Student: The target is the UPF0033 domain-containing protein, with this sequence: MSPIEISCIGETCITEHIVKFRNAYNKAKPGEIFILVGDNELGKKEILKAAEFMGIEIVEIKDSNNQWTIKFRKG
The starting design, a minibinder, has this sequence: QSRREIERAFREIKRELKDIIKTSKSDKKRWNSAASLVIAEKVEEQVLNGKIDLKEGRRKFKAEIKELRAQ

Co-folded model of the target and the binder:
């Protein structure tokens, strides 16, 4: 089964980035990997801050082709 | 407005939000508090950098929280 992946590509609302992050987290089962993809650097920054505050594990961060991919693990 | 005054203005609300994130049993409350804390840090940085003054910062924080909760 592929990990849950939620796209923020084209999203300009910064707060919506956090909402999508929360929704992806809630869809994942304990122990599962989930992924966010996007192209807004301020949105990326806000997601990473929210992850820090919530104590959510960041497995991998990739930047390629003006897009970022962040892989999380639901603990 | 001094750095110390600005930091004091945000200190209590940031502490309260961090406590909710750590202790609340409600995922909704924890996520709302985390989003609010992101906003608080953003606004505090803008005030500290002189982009807006403290009065405007307080107004902006309240407005962004209201908008967040409307979603």
């Amino acid at each position: 089964m592929s990990p849950i992946e939620i796209s923020c590509i084209g999203e300009t609302c910064i707060t919506e980035h956090i909402v999508k992050f929360r929704n992806a987290y809630n869809k994942a089962k304990p122990g599962e990997i989930f992924i966010l993809v996007g192209d807004n650097e301020l949105g990326k920054k806000e997601i990473l801050k929210a992850a820090e505050f919530m104590g959510i594990e960041i497995v991998e961060i990739k930047d390629s082709n003006n897009q970022w991919t962040i892989k999380f693990r639901k603990g | 407005q001094s750095r110390r005054e600005i930091e004091r203005a945000f200190r209590e609300i940031k502490r309260e939000l961090k406590d909710i994130i750590k202790t609340s049993k409600s995922d909704k409350k924890r996520w709302n508090s985390a989003a609010s804390l992101v906003i608080a840090e953003k606004v505090e940085e803008q005030v500290l950098n002189g982009k807006i003054d403290l009065k405007e910062g307080r107004r902006k924080f309240k407005a962004e929280i209201k908008e967040l909760r409307a979603q």
The structures are models, and every effect on binding is a computed estimate, drawn from how a structure prediction model scored the interface; nothing here is measured. Trial 1 is Q71M, in the loop at the binder's C-terminal end. What does Q71 do beforehand, and how does the mutation fare?

Tutor: Q71 only grazes the target's T15, E16 and V19. Q71M is predicted to be strongly deleterious. M71 has no lasting contact of its own, and elsewhere I21 loses M54, A35 loses I18 and V38 loses K49. The R30 side chain gains a hydrogen bond to the backbone of M54. Those losses may contribute, but they don't obviously account for so large a drop.

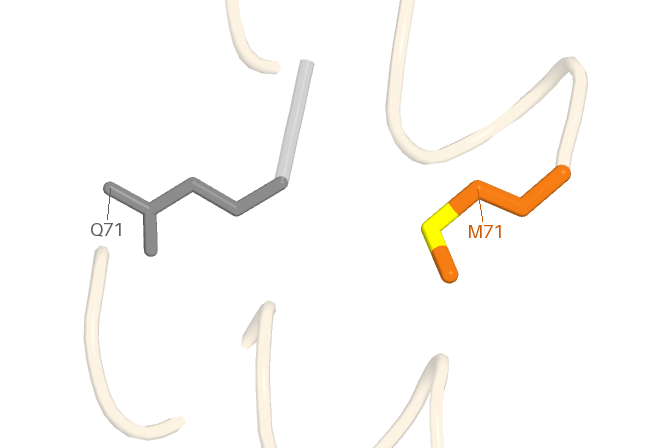
Close-up of Q71M, with the old side chain gray and the new one orange, the old binder laid onto the new pose; target residues are blue in these views, but none is close enough to be drawn here. Each close-up shows one of several predicted models, with close polar atoms joined by dashes; the text counts only contacts that most of the models share.

Student: Trial 2 is W31D, on helix 2. What does W31 touch?

Tutor: W31 lies against the target's F21, R22, Y25, M54 and I56, a largely greasy and aromatic patch. W31D is a far poorer predicted binder, and the model no longer places the complex with confidence, so there are no new contacts to read. Probably a small, charged side chain can't replace a large aromatic one on this surface.

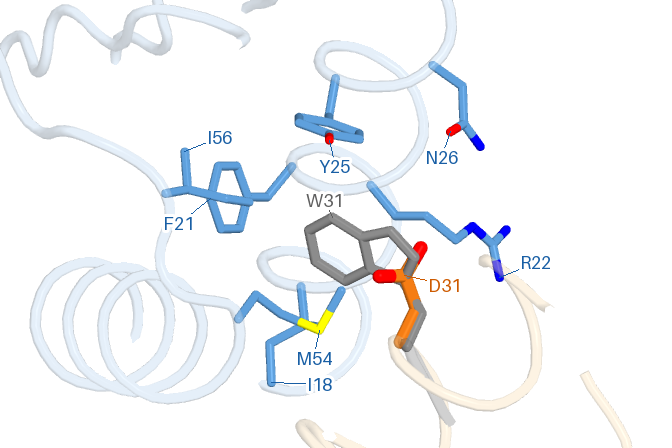
Close-up of W31D, the variant laid onto the earlier design's pose, with target residues I18, F21, R22, Y25, N26, M54 and I56.

Student: Trial 3 is R30L, one position earlier on helix 2. R30 rests on the target's M54. Does leucine do as well?

Tutor: It ranks far lower. L30 still meets M54, and Q71 now reaches V19, while I21 loses M54. Leucine gives up arginine's positive charge, but R30 has no charged partner in the model, so the contacts leave the size of the fall unexplained.

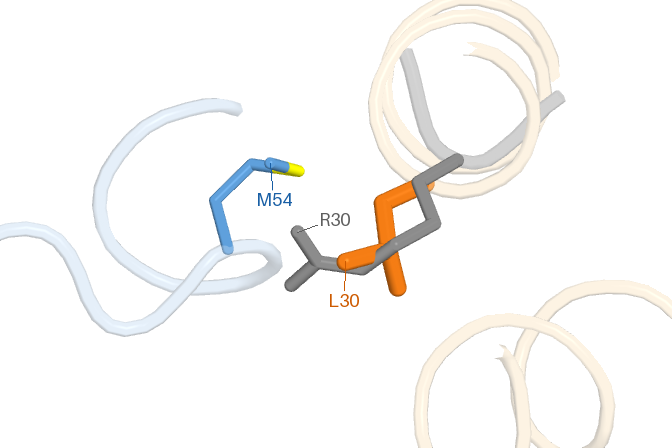
Close-up of R30L beside target residue M54.

Student: Trial 4 combines three helix 2 mutations: R30K, W31K and V38F. V38 is new to me.

Tutor: V38 sits among the target's I18, E46, K49, A50 and F53, while R30 and W31 have the contacts already described. The trio is predicted to bind much more weakly, in a different pose. F38 takes over the patch W31 had covered, K30 moves to T15, and K31 forms a salt bridge with E46 plus a hydrogen bond from its own backbone to T15. The new polar contacts seem not to make up for the old arrangement, though the trial can't say which mutation does the harm.

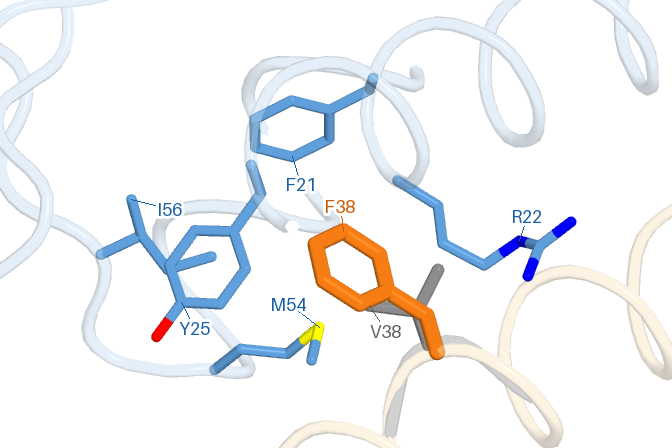
Close-up of V38F, the old binder laid onto the new pose, with target residues F21, R22, Y25, M54 and I56.

Student: Trial 5 is R30Y, L37N and E41Y, all on helix 2. What do L37 and E41 touch in the current lead?

Tutor: Both lie against the target's F53, and R30 against M54. The combination is predicted to be severely deleterious, with no reliable placement on the target. Putting polar asparagine where leucine met F53 may contribute, but the three effects can't be separated.

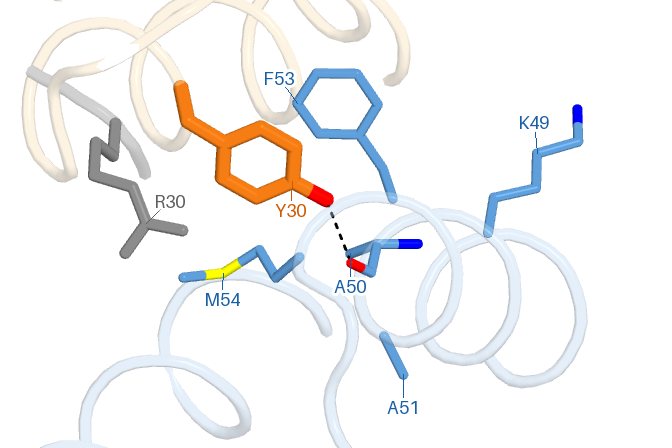
Close-up of R30Y, with target residues K49, A50, A51, F53 and M54.

Student: Trial 6 is L37A, E41G and Q71E. The first two positions face F53, and Q71 lightly brushes T15, E16 and V19. What happens?

Tutor: Together they make a poorer predicted binder, by a plain margin. A37 keeps a contact with F53, G41 has none, and E71 sits near the target's E16, which is also negative. K18 picks up F53. Lost side-chain bulk and like charges could both weigh against the design, in unknown shares.

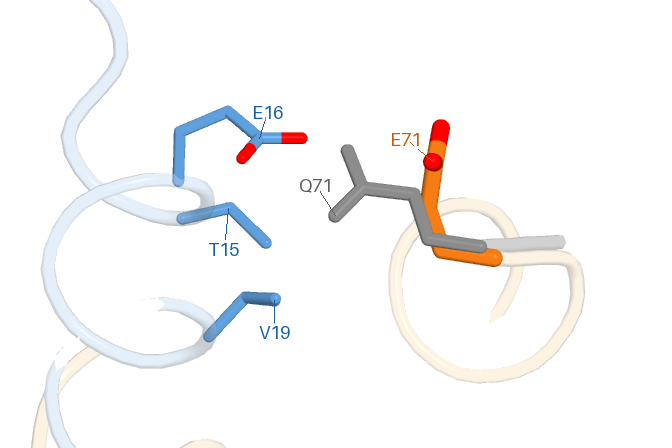
Close-up of Q71E, with target residues T15, E16 and V19.

Student: Trial 7 is A35Y, on helix 2. A35 is small and touches the target's I18. Does tyrosine fit?

Tutor: It fits, but the mutation is predicted to be neutral. Y35 reaches I14, I18 and A50, and L68 on helix 3 gains I18. The site evidently has room for a larger side chain, yet the extra contact brings no predicted gain. The current lead keeps A35.

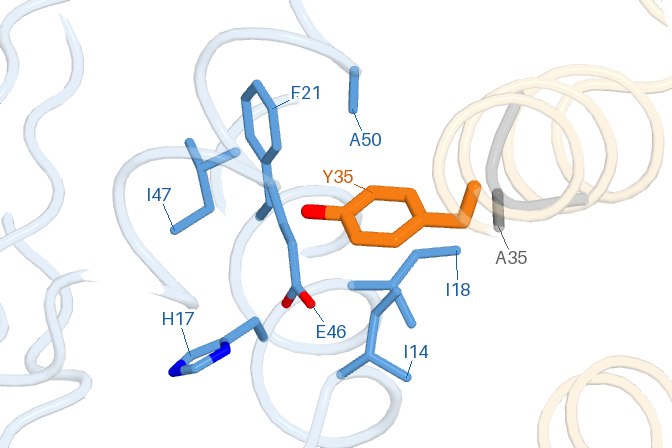
Close-up of A35Y, with target residues I14, H17, I18, F21, E46, I47 and A50.

Student: Trial 8 is A34F, K42N and Q71S. What are the old residues doing?

Tutor: A34, on helix 2, touches M54; K42, further along it, comes only loosely near E46; Q71 has its light contacts. The triple mutant ranks far lower, and the binder shifts on the target. F34 spreads over I18, K49, A50 and F53, N42 touches nothing lasting, and S71 just reaches R22. I21, A35 and L37 lose contacts, while E41 ends up near E46, another negative charge. A bulky F34 may force the shift, but the trial doesn't isolate it.

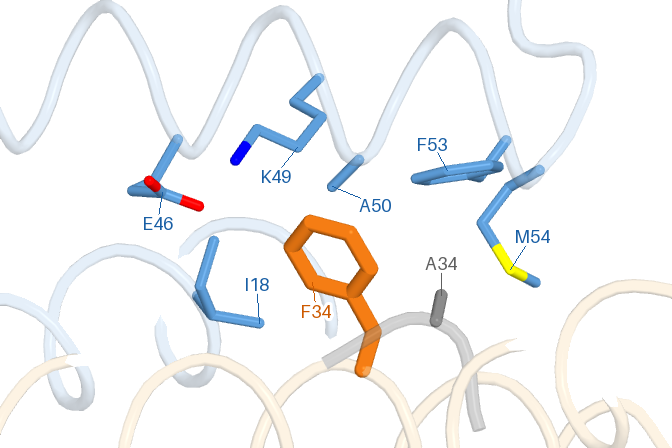
Close-up of A34F, with target residues I18, E46, K49, A50, F53 and M54.

Student: Trial 9 is K42R alone. Lysine and arginine are both positive, so does it matter?

Tutor: K42 is only loosely near E46, and K42R is predicted to be beneficial, so it becomes the current lead. R42 lies against E46 and forms a salt bridge with it, although I21 loses M54. Arginine's larger charged group probably engages this glutamate more firmly.

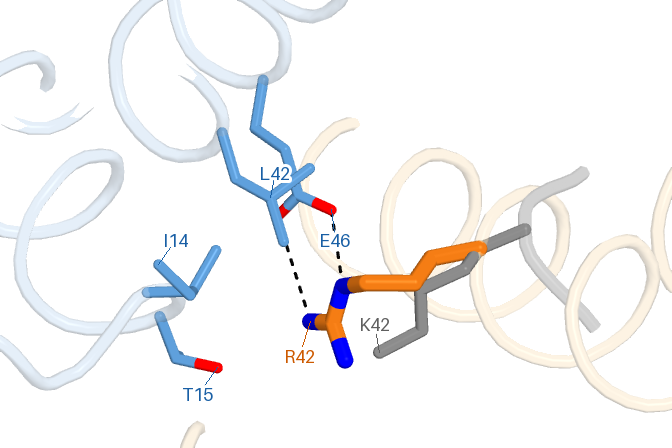
Close-up of K42R, with target residues I14, T15, L42 and E46.

Student: Trial 10 puts A34G, L68I and Q71V into that lead. L68 is on helix 3, against T15. What comes of it?

Tutor: A34 still touches M54 beforehand, and Q71 lightly meets E16 and V19. The set is predicted to bind far more weakly. G34 only skims F53 and M54, I68 keeps T15, and V71 settles on V19. N32 gains a hydrogen bond to R22, but V38 loses I18. Glycine can loosen a helix, which may matter here, though the three mutations aren't separated.

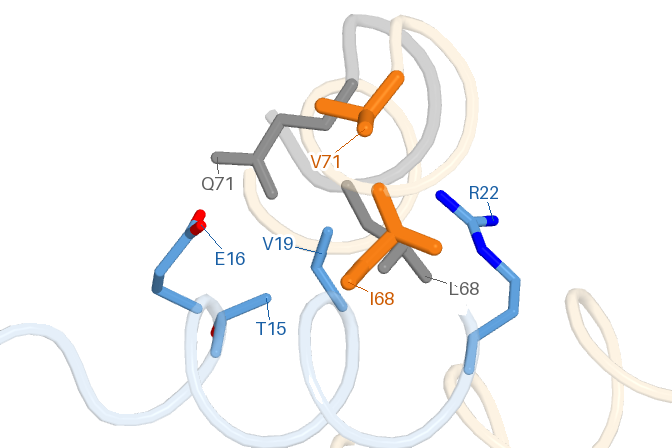
Close-up of L68I and Q71V, with target residues T15, E16, V19 and R22.

Student: Trial 11 is D27E, near the start of helix 2. Does D27 touch the target at all?

Tutor: Not in any lasting way. D27E is predicted to be neutral, even though E27 now lies against Y25 and hydrogen-bonds to it. The longer side chain probably gives the reach, but that contact alone earns no higher rank, so D27 stays.

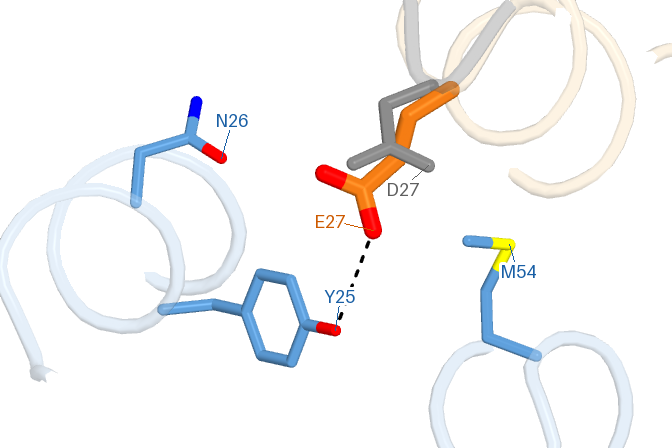
Close-up of D27E, with target residues Y25, N26 and M54.

Student: Trial 12 is R30K, W31A and V38F. What is at stake?

Tutor: In the current lead R30 rests on M54 and hydrogen-bonds to its backbone, W31 covers F21, R22, Y25, M54 and I56, and V38 sits among I18, E46, K49, A50 and F53. The combination is a drastically poorer predicted binder, with no dependable pose. Alanine is far too small to fill tryptophan's place, a likely factor, but not one this trial can single out.

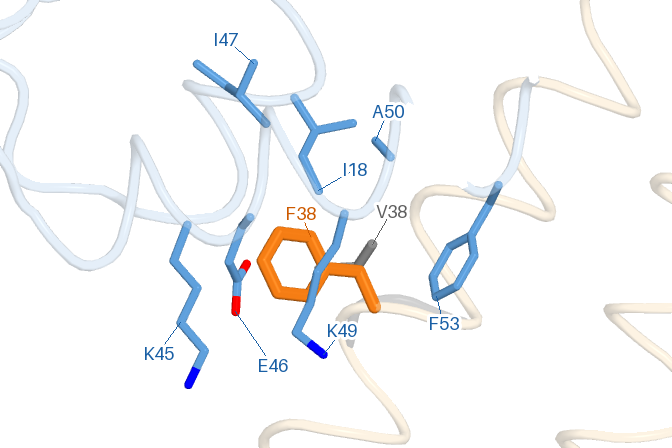
Close-up of V38F, the variant laid onto the earlier design's pose, with target residues I18, K45, E46, I47, K49, A50 and F53.

Student: Trial 13 is L37F, which would set an aromatic ring against the target's F53 in place of leucine. Does that help?

Tutor: No, it ranks far lower. F37 still meets F53, R42 reaches I14, and the backbone of Q71 hydrogen-bonds to R22, but V38 loses A50. The larger ring may crowd its neighbours, yet the listed contacts don't fully explain such a fall.

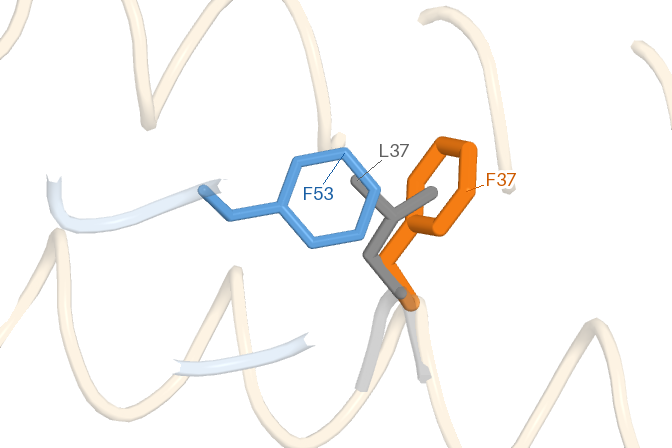
Close-up of L37F beside target residue F53.

Student: Trial 14 is K18R, on helix 1. What does K18 touch?

Tutor: Nothing steadily, and neither does R18. The mutation is predicted to be neutral, as might be expected when charge is kept at a position away from the target. The current lead is unchanged.

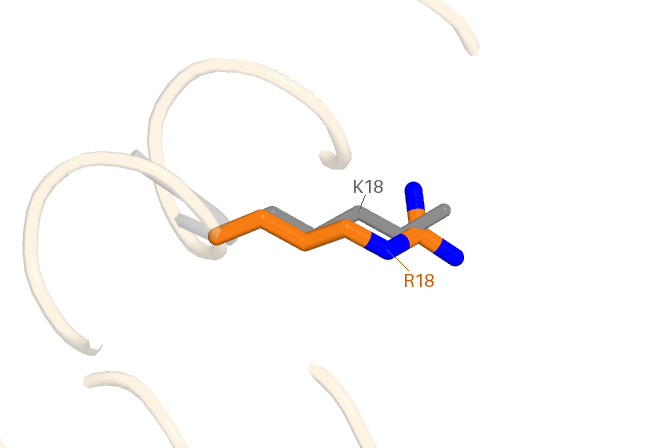
Close-up of K18R, with no target residue close enough to be drawn.

Student: Trial 15 is K18R, D27E and A35L together. A35 touches I18, and the other two have no lasting contact. How does the set rank?

Tutor: It ranks higher and becomes the current lead, carrying all three mutations along with K42R. L35 touches I18 and R22, E27 hydrogen-bonds to Y25, and R42 gains a hydrogen bond to T15. Since K18R and D27E are each neutral alone, A35L is the likelier source, perhaps through added greasy surface, but it isn't tested by itself and the mutations may act jointly.

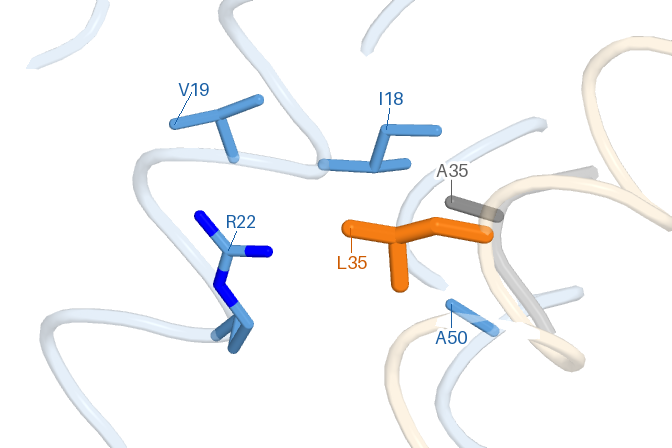
Close-up of A35L, with target residues I18, V19, R22 and A50.

Student: Trial 16 is I21A, on helix 1, where I21 meets F53. What does trimming it do?

Tutor: Very little: the mutation is predicted to be neutral. A21 just reaches F53. The contact at this edge seems to add little, so the smaller side chain costs nothing noticeable. I21 stays.

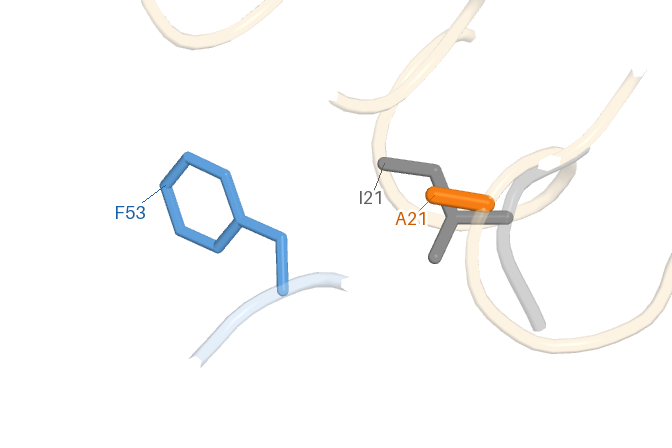
Close-up of I21A beside target residue F53.

Student: Trial 17 is R30F, L35K and R42F. What do these residues hold?

Tutor: R30 holds M54, L35 holds I18 and R22, and R42 pairs with E46 and hydrogen-bonds to T15. The triple mutant is predicted to bind far more weakly, and its pose can't be trusted. F42 can't form a salt bridge with E46, and K35 brings a positive charge toward R22; either could hurt, but the trial doesn't apportion blame.

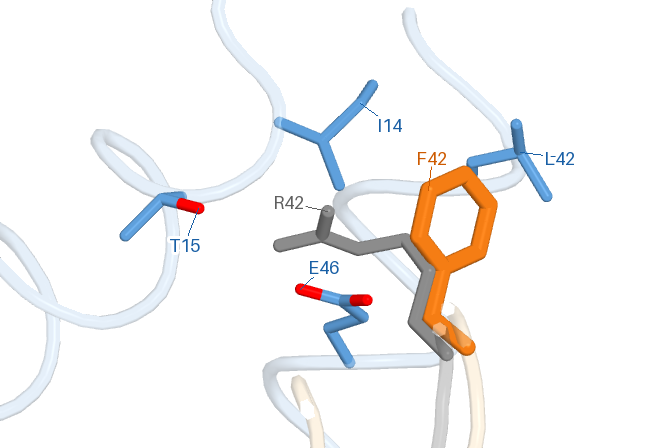
Close-up of R42F, the variant laid onto the earlier design's pose, with target residues I14, T15, L42 and E46.

Student: Trial 18 is W31Y, one aromatic for another, on the patch of F21, R22, Y25, M54 and I56. Is tyrosine enough?

Tutor: It is predicted to be strongly deleterious. Y31 keeps R22, Y25 and M54 and gains N26, including a hydrogen bond, but loses F21 and I56. R30 also loses M54, and I21 loses F53. Tyrosine's smaller ring system probably covers less of the greasy patch than tryptophan does.

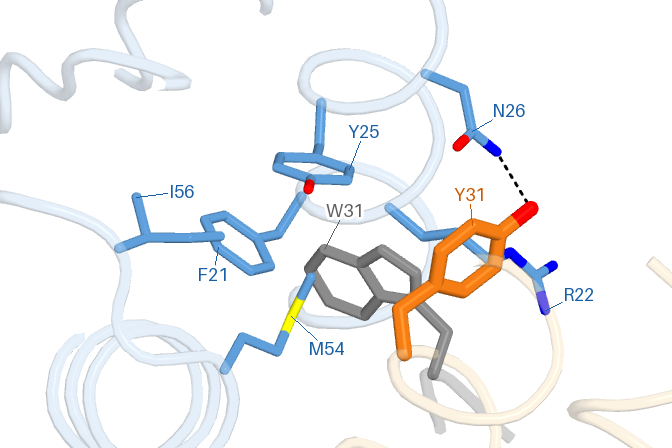
Close-up of W31Y, with target residues F21, R22, Y25, N26, M54 and I56.

Student: Which design finishes as the overall best?

Tutor: The one carrying K18R, D27E, A35L and K42R, which ranks far above the starting design. Its sequence is: QSRREIERAFREIKRELRDIIKTSKSEKKRWNSALSLVIAERVEEQVLNGKIDLKEGRRKFKAEIKELRAQ

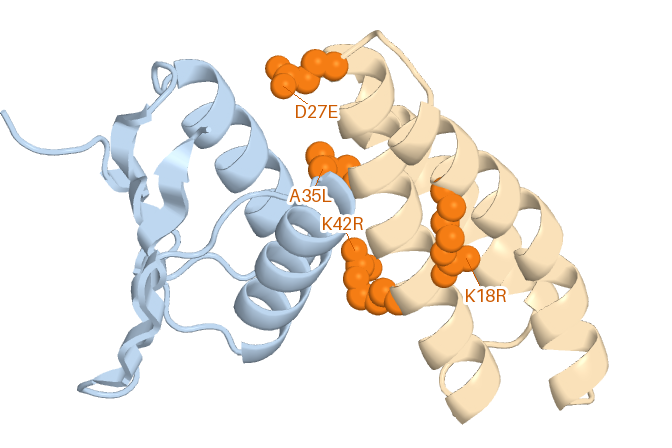
The whole final complex, target pale blue and binder pale orange, with the side chains that differ from the start as orange spheres.

Student: So what does this target want from a binder?

Tutor: The predictions favor a helix 2 that is greasy in the middle and charged at chosen points. Position 31 wants tryptophan: aspartate and tyrosine each fail alone, and lysine and alanine appear only in failed combinations. Position 37 favors leucine against F53, since phenylalanine alone ranks far lower. V38 is best kept, though phenylalanine there is tested only alongside changes at 30 and 31.

Position 42 favors arginine, facing E46. Position 35 tolerates alanine or tyrosine, and leucine belongs to the best combination; lysine appears only in a failed one. Position 34 probably wants to stay alanine, as both phenylalanine and glycine occur in losing sets. R30 is also best kept, because leucine alone is strongly unfavorable, for reasons the contacts don't show.

Positions 18, 21 and 27 are forgiving in the changes tried. Q71 is a caution: its contacts are light, yet methionine alone ranks far lower. Above all, the predictions advise against shrinking or charging the tryptophan site, and against assuming that a new contact means a better binder.